# Mutating an antibody against a Shewanella plasmid stabilization protein

The target is a plasmid stabilization system protein from Shewanella, possibly just one domain of it. The binder is an antibody Fv made of a VH and a VL chain.

Target sequence: MSVVKLEYTKTFEDTVNSAISHYSQWNEEIAVIERIEAVIDAFEVSVMQNPLSHSLCQELVELGVTQVRHAIKEDFRILYEVSYVSGEVLITVLLFLSQRQSIQNQLINHCLVYK

Starting binder: VH: EVQLQQSGPELVQPGASVKISCKTSGYTNFLKIIHWVKQSHGKSLEWIGGIAQQKGLTSYKQSFKDKATLTVDKSSSTAYMELNSLTSEDSAVYYCATVLTAYWGQGTLVTVSA VL: DILLTQSPAILSVSPGERVSFSCRASQSVGNYLHWFQQRINGSPRLLIEYGSRLASGIPSRFSGSGSGTDFTLTINSVESEDIADYYCQQSLRDVRTFGSGTKLEIK

Co-folded model of the target and the binder:
Amino acid sequence: MSVVKLEYTKTFEDTVNSAISHYSQWNEEIAVIERIEAVIDAFEVSVMQNPLSHSLCQELVELGVTQVRHAIKEDFRILYEVSYVSGEVLITVLLFLSQRQSIQNQLINHCLVYK
Amino acid sequence: EVQLQQSGPELVQPGASVKISCKTSGYTNFLKIIHWVKQSHGKSLEWIGGIAQQKGLTSYKQSFKDKATLTVDKSSSTAYMELNSLTSEDSAVYYCATVLTAYWGQGTLVTVSA
Amino acid sequence: DILLTQSPAILSVSPGERVSFSCRASQSVGNYLHWFQQRINGSPRLLIEYGSRLASGIPSRFSGSGSGTDFTLTINSVESEDIADYYCQQSLRDVRTFGSGTKLEIK
Repeated sequence: MSVVKLEYTKTFEDTVNSAISHYSQWNEEIAVIERIEAVIDAFEVSVMQNPLSHSLCQELVELGVTQVRHAIKEDFRILYEVSYVSGEVLITVLLFLSQRQSIQNQLINHCLVYK
Repeated sequence: EVQLQQSGPELVQPGASVKISCKTSGYTNFLKIIHWVKQSHGKSLEWIGGIAQQKGLTSYKQSFKDKATLTVDKSSSTAYMELNSLTSEDSAVYYCATVLTAYWGQGTLVTVSA
Repeated sequence: DILLTQSPAILSVSPGERVSFSCRASQSVGNYLHWFQQRINGSPRLLIEYGSRLASGIPSRFSGSGSGTDFTLTINSVESEDIADYYCQQSLRDVRTFGSGTKLEIK
């Protein structure tokens, strides 16, 4: 396989920060950060080995978006897409969500920042 | 490959301060927490504190709150620990680690002269 | 702070023997308990994370079990390279704690 490159969007970082703020209501903030750090590390390992190892996000496929994949780890979902540029594989990481969050509502809330 | 490179050994006088560096390379996760651990000769590991690079948020063991100050320079991927008012009790090897369970620095020996 | 009590302080065994290391927490840590190896003059090395998950690159002769307050690290068949100190560490609270360690000696 070609070189695999991973990039985080501003929207992804914002949704991570929102999750940290949300869960810090019931937990020490640095403990929340550490848990999410571990989730992101596990995601990075899997997609760097195989960018296509996670299925398409079916909620988005139903809305006509067919290039976004989701990795599910514990209570969280990481949405990303894979593109191919000059013989390299680029993983663009889009959203960090809890399993309880509506993907449609989160896309509405973050759409302008993402685009 | 993730690597944590610490600054070299320090020999210091009682009452002085020392600042230890920990440079991280190969780590792409933007949520990076650097943990610091003390190990006195022949003794167990003792967690000092941690610093979240993204926000500079710190957490300290109570016994180290007045002894250690953790900082981070995000642009150079370097974390620092400053130890103040050194005594012989502070003579130890100090480790940094990120994702405490996986990646550790080589350790920095601090010797406070008697 | 959560106190981690490791026992025994020293294990002395022959090559090929099965050994077990005990770590007991003063209150439940769920599965937020990790095991480290430290060889002489070396940095700590992660062996087992979250009670039972074998870390990357660690030989399968190492295993971990337990949850809550009682945890066990096991080496199925001890090798001479396993001479080291072994520590447990809890990460449930933001204030992390380590056990006092168990030294493994080979007869």

Residues are numbered sequentially along each chain, not by an antibody scheme. Binder residues carry VH or VL, and residues without a chain label are the target's.

The site is mostly helical and rich in acids, including E28, E29, E34, E37, D41 and E44. Alongside them lie nonpolar and aromatic side chains such as Y8, F12, V16, I20, I30, I33, I36 and I40.

All structures and outcomes here are unverified predictions from a structural model, not measurements.

## 1. VH N29G

VH N29G is predicted to be strongly unfavorable for binding. In CDR-H1, VH N29 hydrogen-bonds to D41 and the backbone of E37, rests against I40, and bonds to E44 through its own backbone. The glycine mutant cannot be placed reliably on the target. Losing the side chain and loosening the loop could both contribute. The starting design remains the running best.

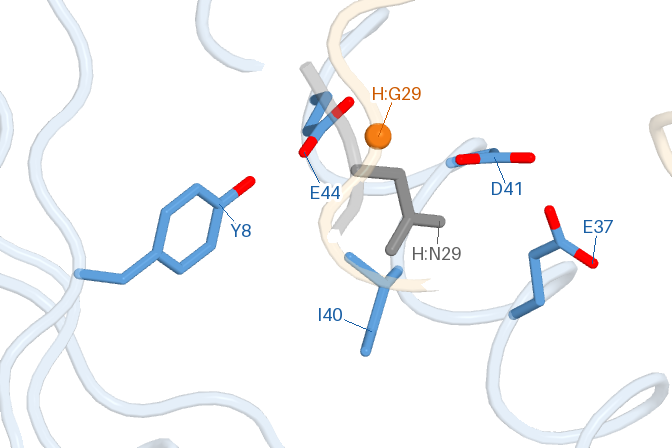
VH N29G beside target Y8, E37, I40, D41 and E44, with the old side chain gray, the new one orange and target residues blue. Only one of the repeated predictions is pictured each time, with dashes for its possible hydrogen bonds; some don't hold up in repeat predictions, and the text doesn't count them.

## 2. VH L31T

Given VH L31T, predicted binding drops. The CDR-H1 leucine lies against V16, I20, I36, E37 and I40, whereas threonine reaches only E37. VH L100 gains contact with E34, but that apparently cannot compensate for a shorter, more polar residue on this greasy patch. Leucine stays.

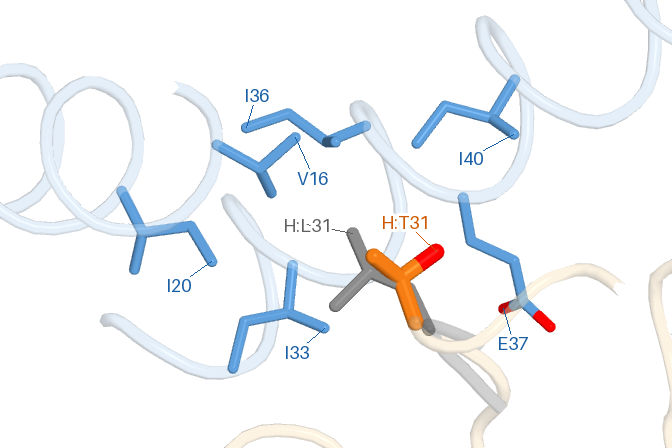
VH L31T with target V16, I20, I33, I36, E37 and I40.

## 3. VH N29V

With VH N29V, the binder is expected to bind far more weakly than the running best. Valine lacks asparagine's hydrogen-bonding amide and makes no lasting target contact here. The interface also rearranges: VH L31 leaves V16 and I40, and VH S59 leaves I30. New contacts, including a hydrogen bond from VH T98 to E37, do not appear to repay the loss. The mutation is discarded.

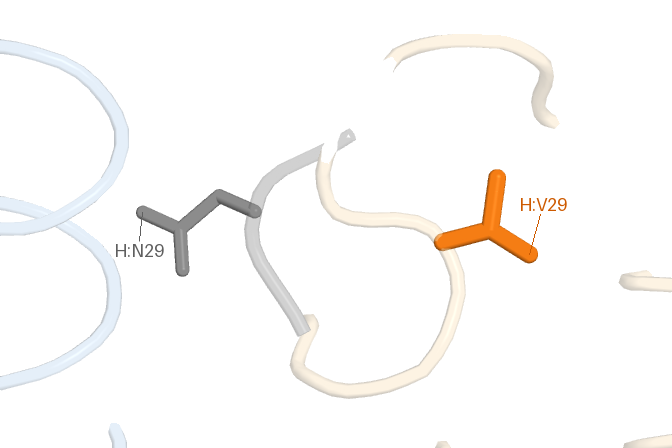
VH N29V, with the old binder laid onto the new pose and no target residue near enough to draw.

## 4. VL S91N

VL S91N leaves the modelled hold on the target tighter. The CDR-L3 serine has no stable contact, while the asparagine's backbone hydrogen-bonds to R35. The VL L92 backbone also bonds to R35, VL Y32 settles against it, and VH L100 meets A38. Since the new bonds use backbone atoms, the gain may come from how the loop sits. This mutant becomes the running best.

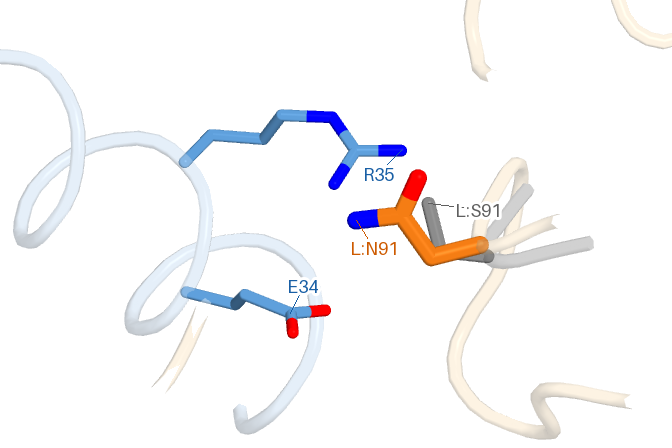
VL S91N with target E34 and R35.

## 5. VH K32R

If VH K32R is introduced, predicted binding stays about the same. Lysine and arginine both merely graze E37 from CDR-H1, so exchanging one positive charge for another probably matters little. A hydrogen bond from VH Q54 to N17 appears without an evident benefit. Lysine is retained.

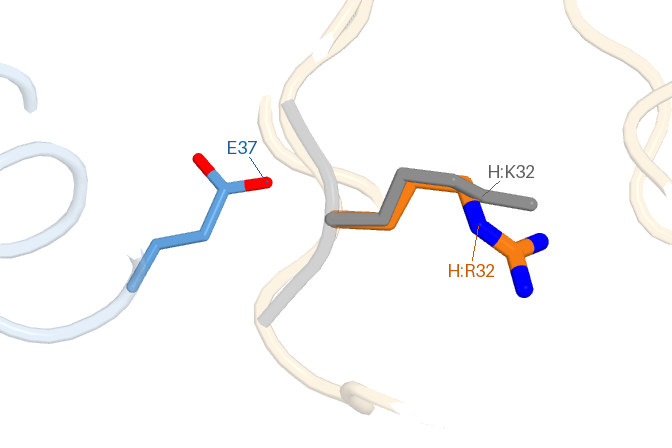
VH K32R with target E37.

## 6. VH N29V

The complex bearing VH N29V, now alongside VL S91N, is predicted to be looser than the running best. This time valine touches I40 and E44 and keeps the backbone bond to E44, while VH I33 gains contact with I30. Asparagine's bond to the E37 backbone is still lost, suggesting that nonpolar contact cannot replace it. Asparagine stays.

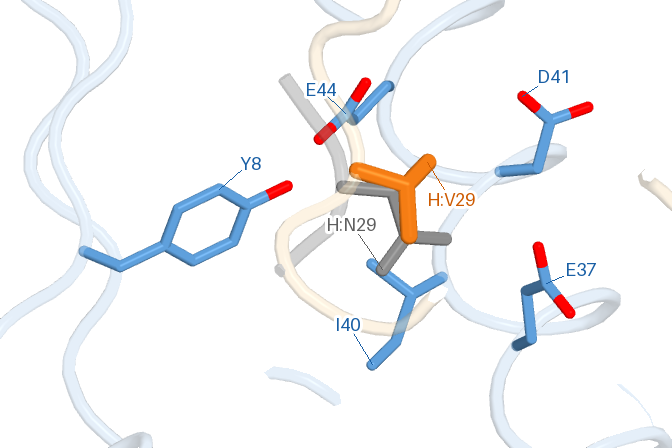
VH N29V with target Y8, E37, I40, D41 and E44.

## 7. VL R96Q

VL R96Q is computed to be favorable for binding. In CDR-L3, a salt bridge to E34 becomes a hydrogen bond. VL N91 trades its backbone bond to R35 for a bond to E34, VL R53 forms a salt bridge with E74, and VH I33 contacts I30, although VH F30 leaves Y8 and F12.

Giving up a salt bridge can pay because burying charges is costly. Here the smaller, neutral glutamine may also let neighboring residues fit better around E34. The mutation joins VL S91N in the running best.

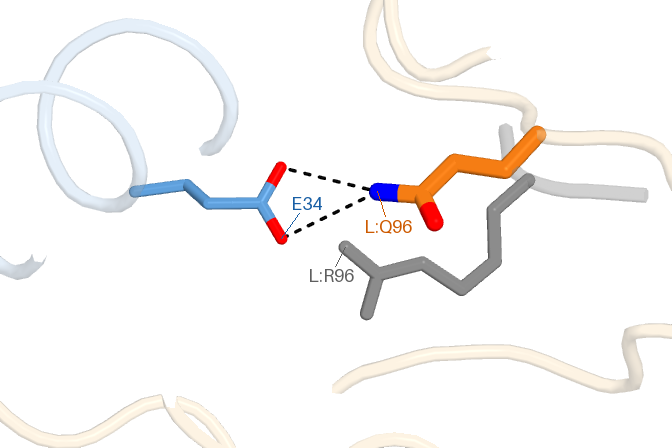
VL R96Q with target E34.

## 8. VH K55L

Predicted binding falls sharply with VH K55L. The CDR-H2 lysine forms a salt bridge with E29, which leucine cannot do, and the mutant has no dependable pose. This charge pair seems important, even though the one at E34 was replaceable. Lysine is kept.

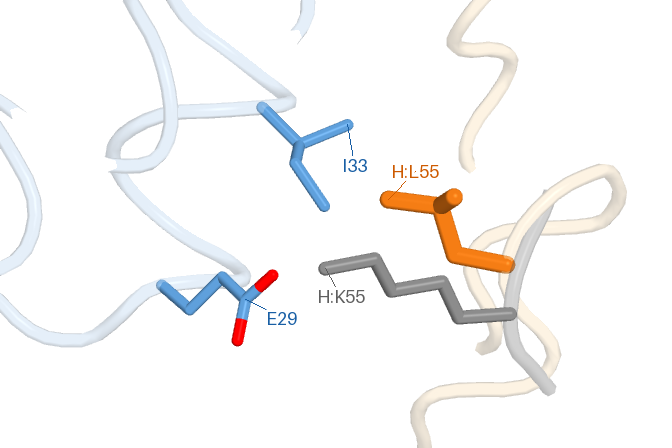
VH K55L, with the mutant laid onto the earlier design's pose, beside target E29 and I33.

## 9. VL D94N

With VL D94N, the binder is expected to bind about as strongly as the running best. The CDR-L3 aspartate sits against the similarly charged E28. Asparagine keeps the contact without the repulsion, while VH L31 loses I40. Either the repulsion is mild or the changes offset each other. The mutation is not carried forward.

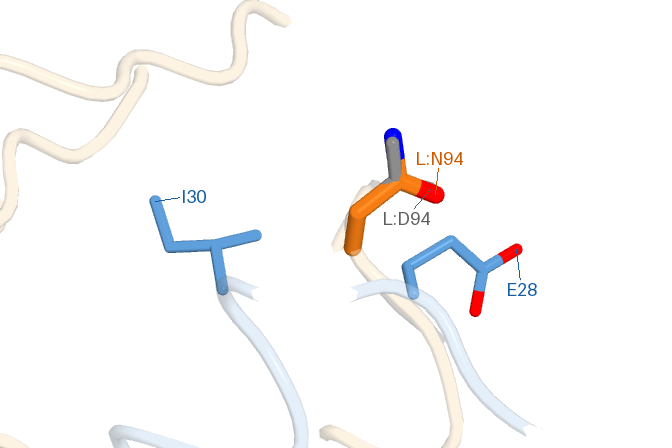
VL D94N with target E28 and I30.

## 10. VH F30I

VH F30I tightens the predicted hold on the target. In the running best, this CDR-H1 phenylalanine touches only E13 and V16. Isoleucine keeps those and recovers Y8 and F12. A compact, branched side chain may suit this surface better than a rigid ring in the current pose. This mutant is the new running best.

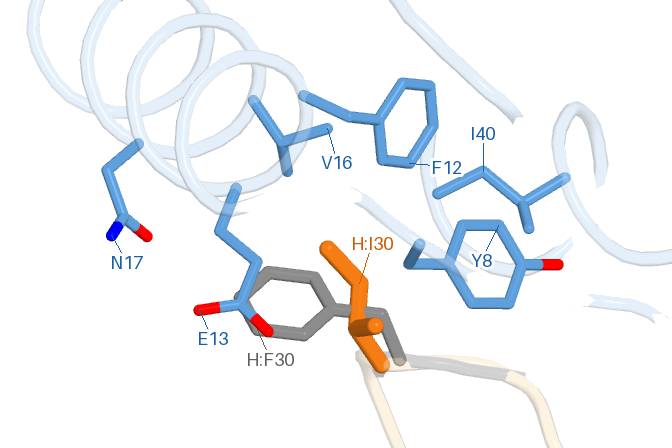
VH F30I with target Y8, F12, E13, V16, N17 and I40.

## 11. VL D94S

If VL D94S is introduced, binding is expected to change little. Serine removes the repulsion and hydrogen-bonds to E28 through both side chain and backbone. However, VL R93 loses its salt bridge to E28 and VH I33 leaves I30. As with asparagine, removing the charge brings no net gain, so aspartate stays.

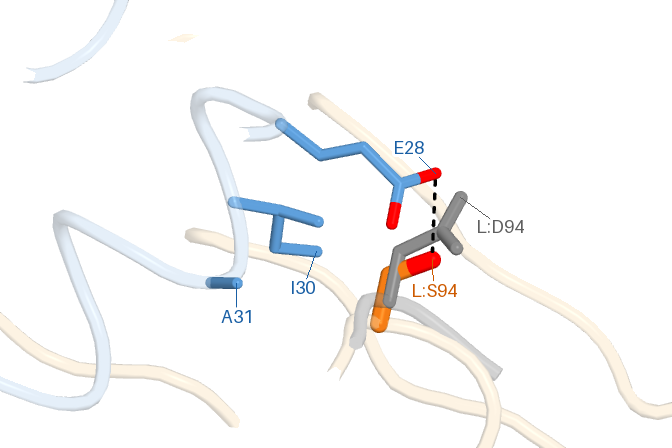
VL D94S with target E28, I30 and A31.

## 12. VH N29P

The modelled complex with VH N29P is much looser than the running best. Proline only brushes E44, giving up the contact with I40 and the bonds to E37 and E44. Its neighbors suffer too: VH Y27 loses its bond to E37, VH T28 its bond to E44, and VH I30 its contact with V16. Proline has no backbone NH and restricts the chain, so it probably distorts CDR-H1. It is discarded.

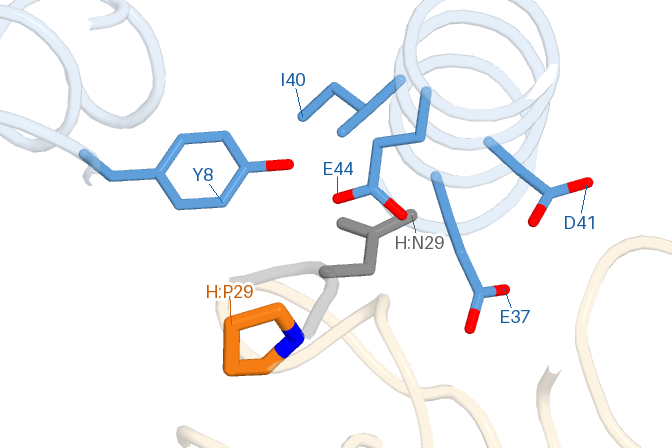
VH N29P with target Y8, E37, I40, D41 and E44.

## 13. VL Y50N

VL Y50N is predicted to be neutral for binding. The CDR-L2 tyrosine skims A38, and asparagine skims E74 instead. Neither engages the target much, which likely explains the tolerance. The running best is unchanged.

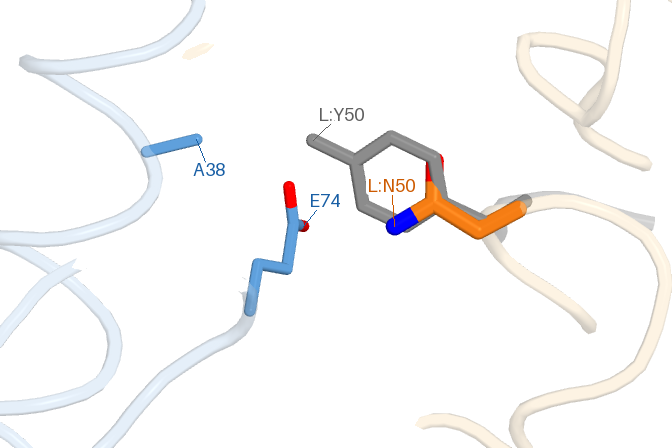
VL Y50N with target A38 and E74.

## 14. VL Y32F

Given VL Y32F, computed binding stays level. The CDR-L1 tyrosine leans on R35, whereas phenylalanine, lacking the hydroxyl, holds no steady contact. The salt bridge from VL R93 to E28 also disappears. The contacts do not explain why these losses cost so little. Tyrosine is retained.

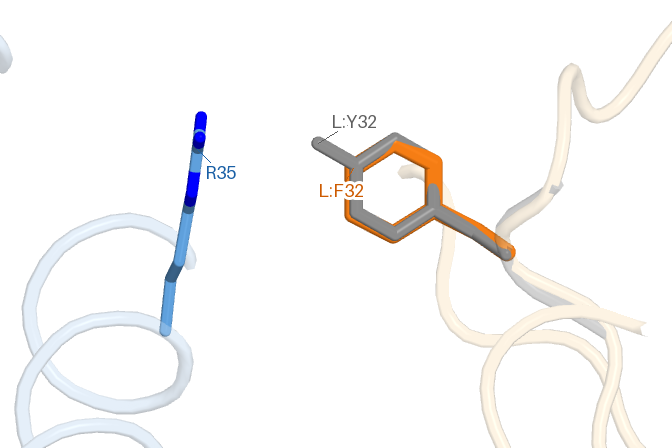
VL Y32F with target R35.

## 15. VH I51V

With VH I51V, predicted binding roughly matches the running best. Both residues barely reach I30 from CDR-H2, so trimming a methyl group probably leaves the interface intact. The mutation is not kept.

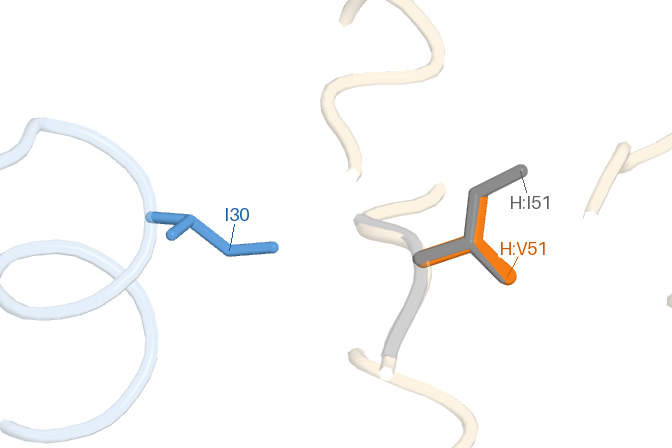
VH I51V with target I30.

## The final design and what the target wants

The best design overall is VH F30I + VL S91N + VL R96Q. It has a confidently modelled interface and is predicted to bind far better than the starting design.

Final binder: VH: EVQLQQSGPELVQPGASVKISCKTSGYTNILKIIHWVKQSHGKSLEWIGGIAQQKGLTSYKQSFKDKATLTVDKSSSTAYMELNSLTSEDSAVYYCATVLTAYWGQGTLVTVSA VL: DILLTQSPAILSVSPGERVSFSCRASQSVGNYLHWFQQRINGSPRLLIEYGSRLASGIPSRFSGSGSGTDFTLTINSVESEDIADYYCQQNLRDVQTFGSGTKLEIK

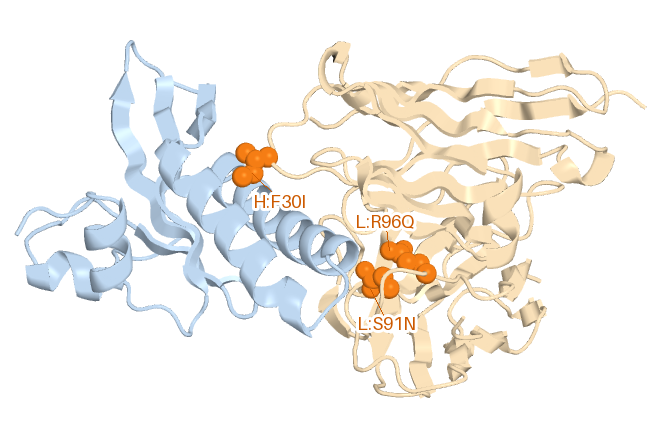
The whole final complex, with the target pale blue, the binder pale orange and side chains that differ from the start as orange spheres.

The predictions favor an interface built around CDR-H1. VH 29 needs asparagine among the residues tried, bonding to the E37 backbone while its own backbone holds E44. Beside it, nonpolar side chains do best: isoleucine at VH 30 against Y8, F12, E13 and V16, and leucine at VH 31 against V16, I20 and I36.

The target's acids need individual treatment. The predictions favor a positive lysine at VH 55 opposite E29, but a neutral glutamine at VL 96 opposite E34, with asparagine nearby at VL 91. The substitutions tried at VH 32 and 51 and at VL 32, 50 and 94 make little predicted difference.

The changes to avoid, on these predictions, are glycine, valine or proline at VH 29, a small polar residue such as threonine at VH 31, and a nonpolar replacement for the charge at VH 55.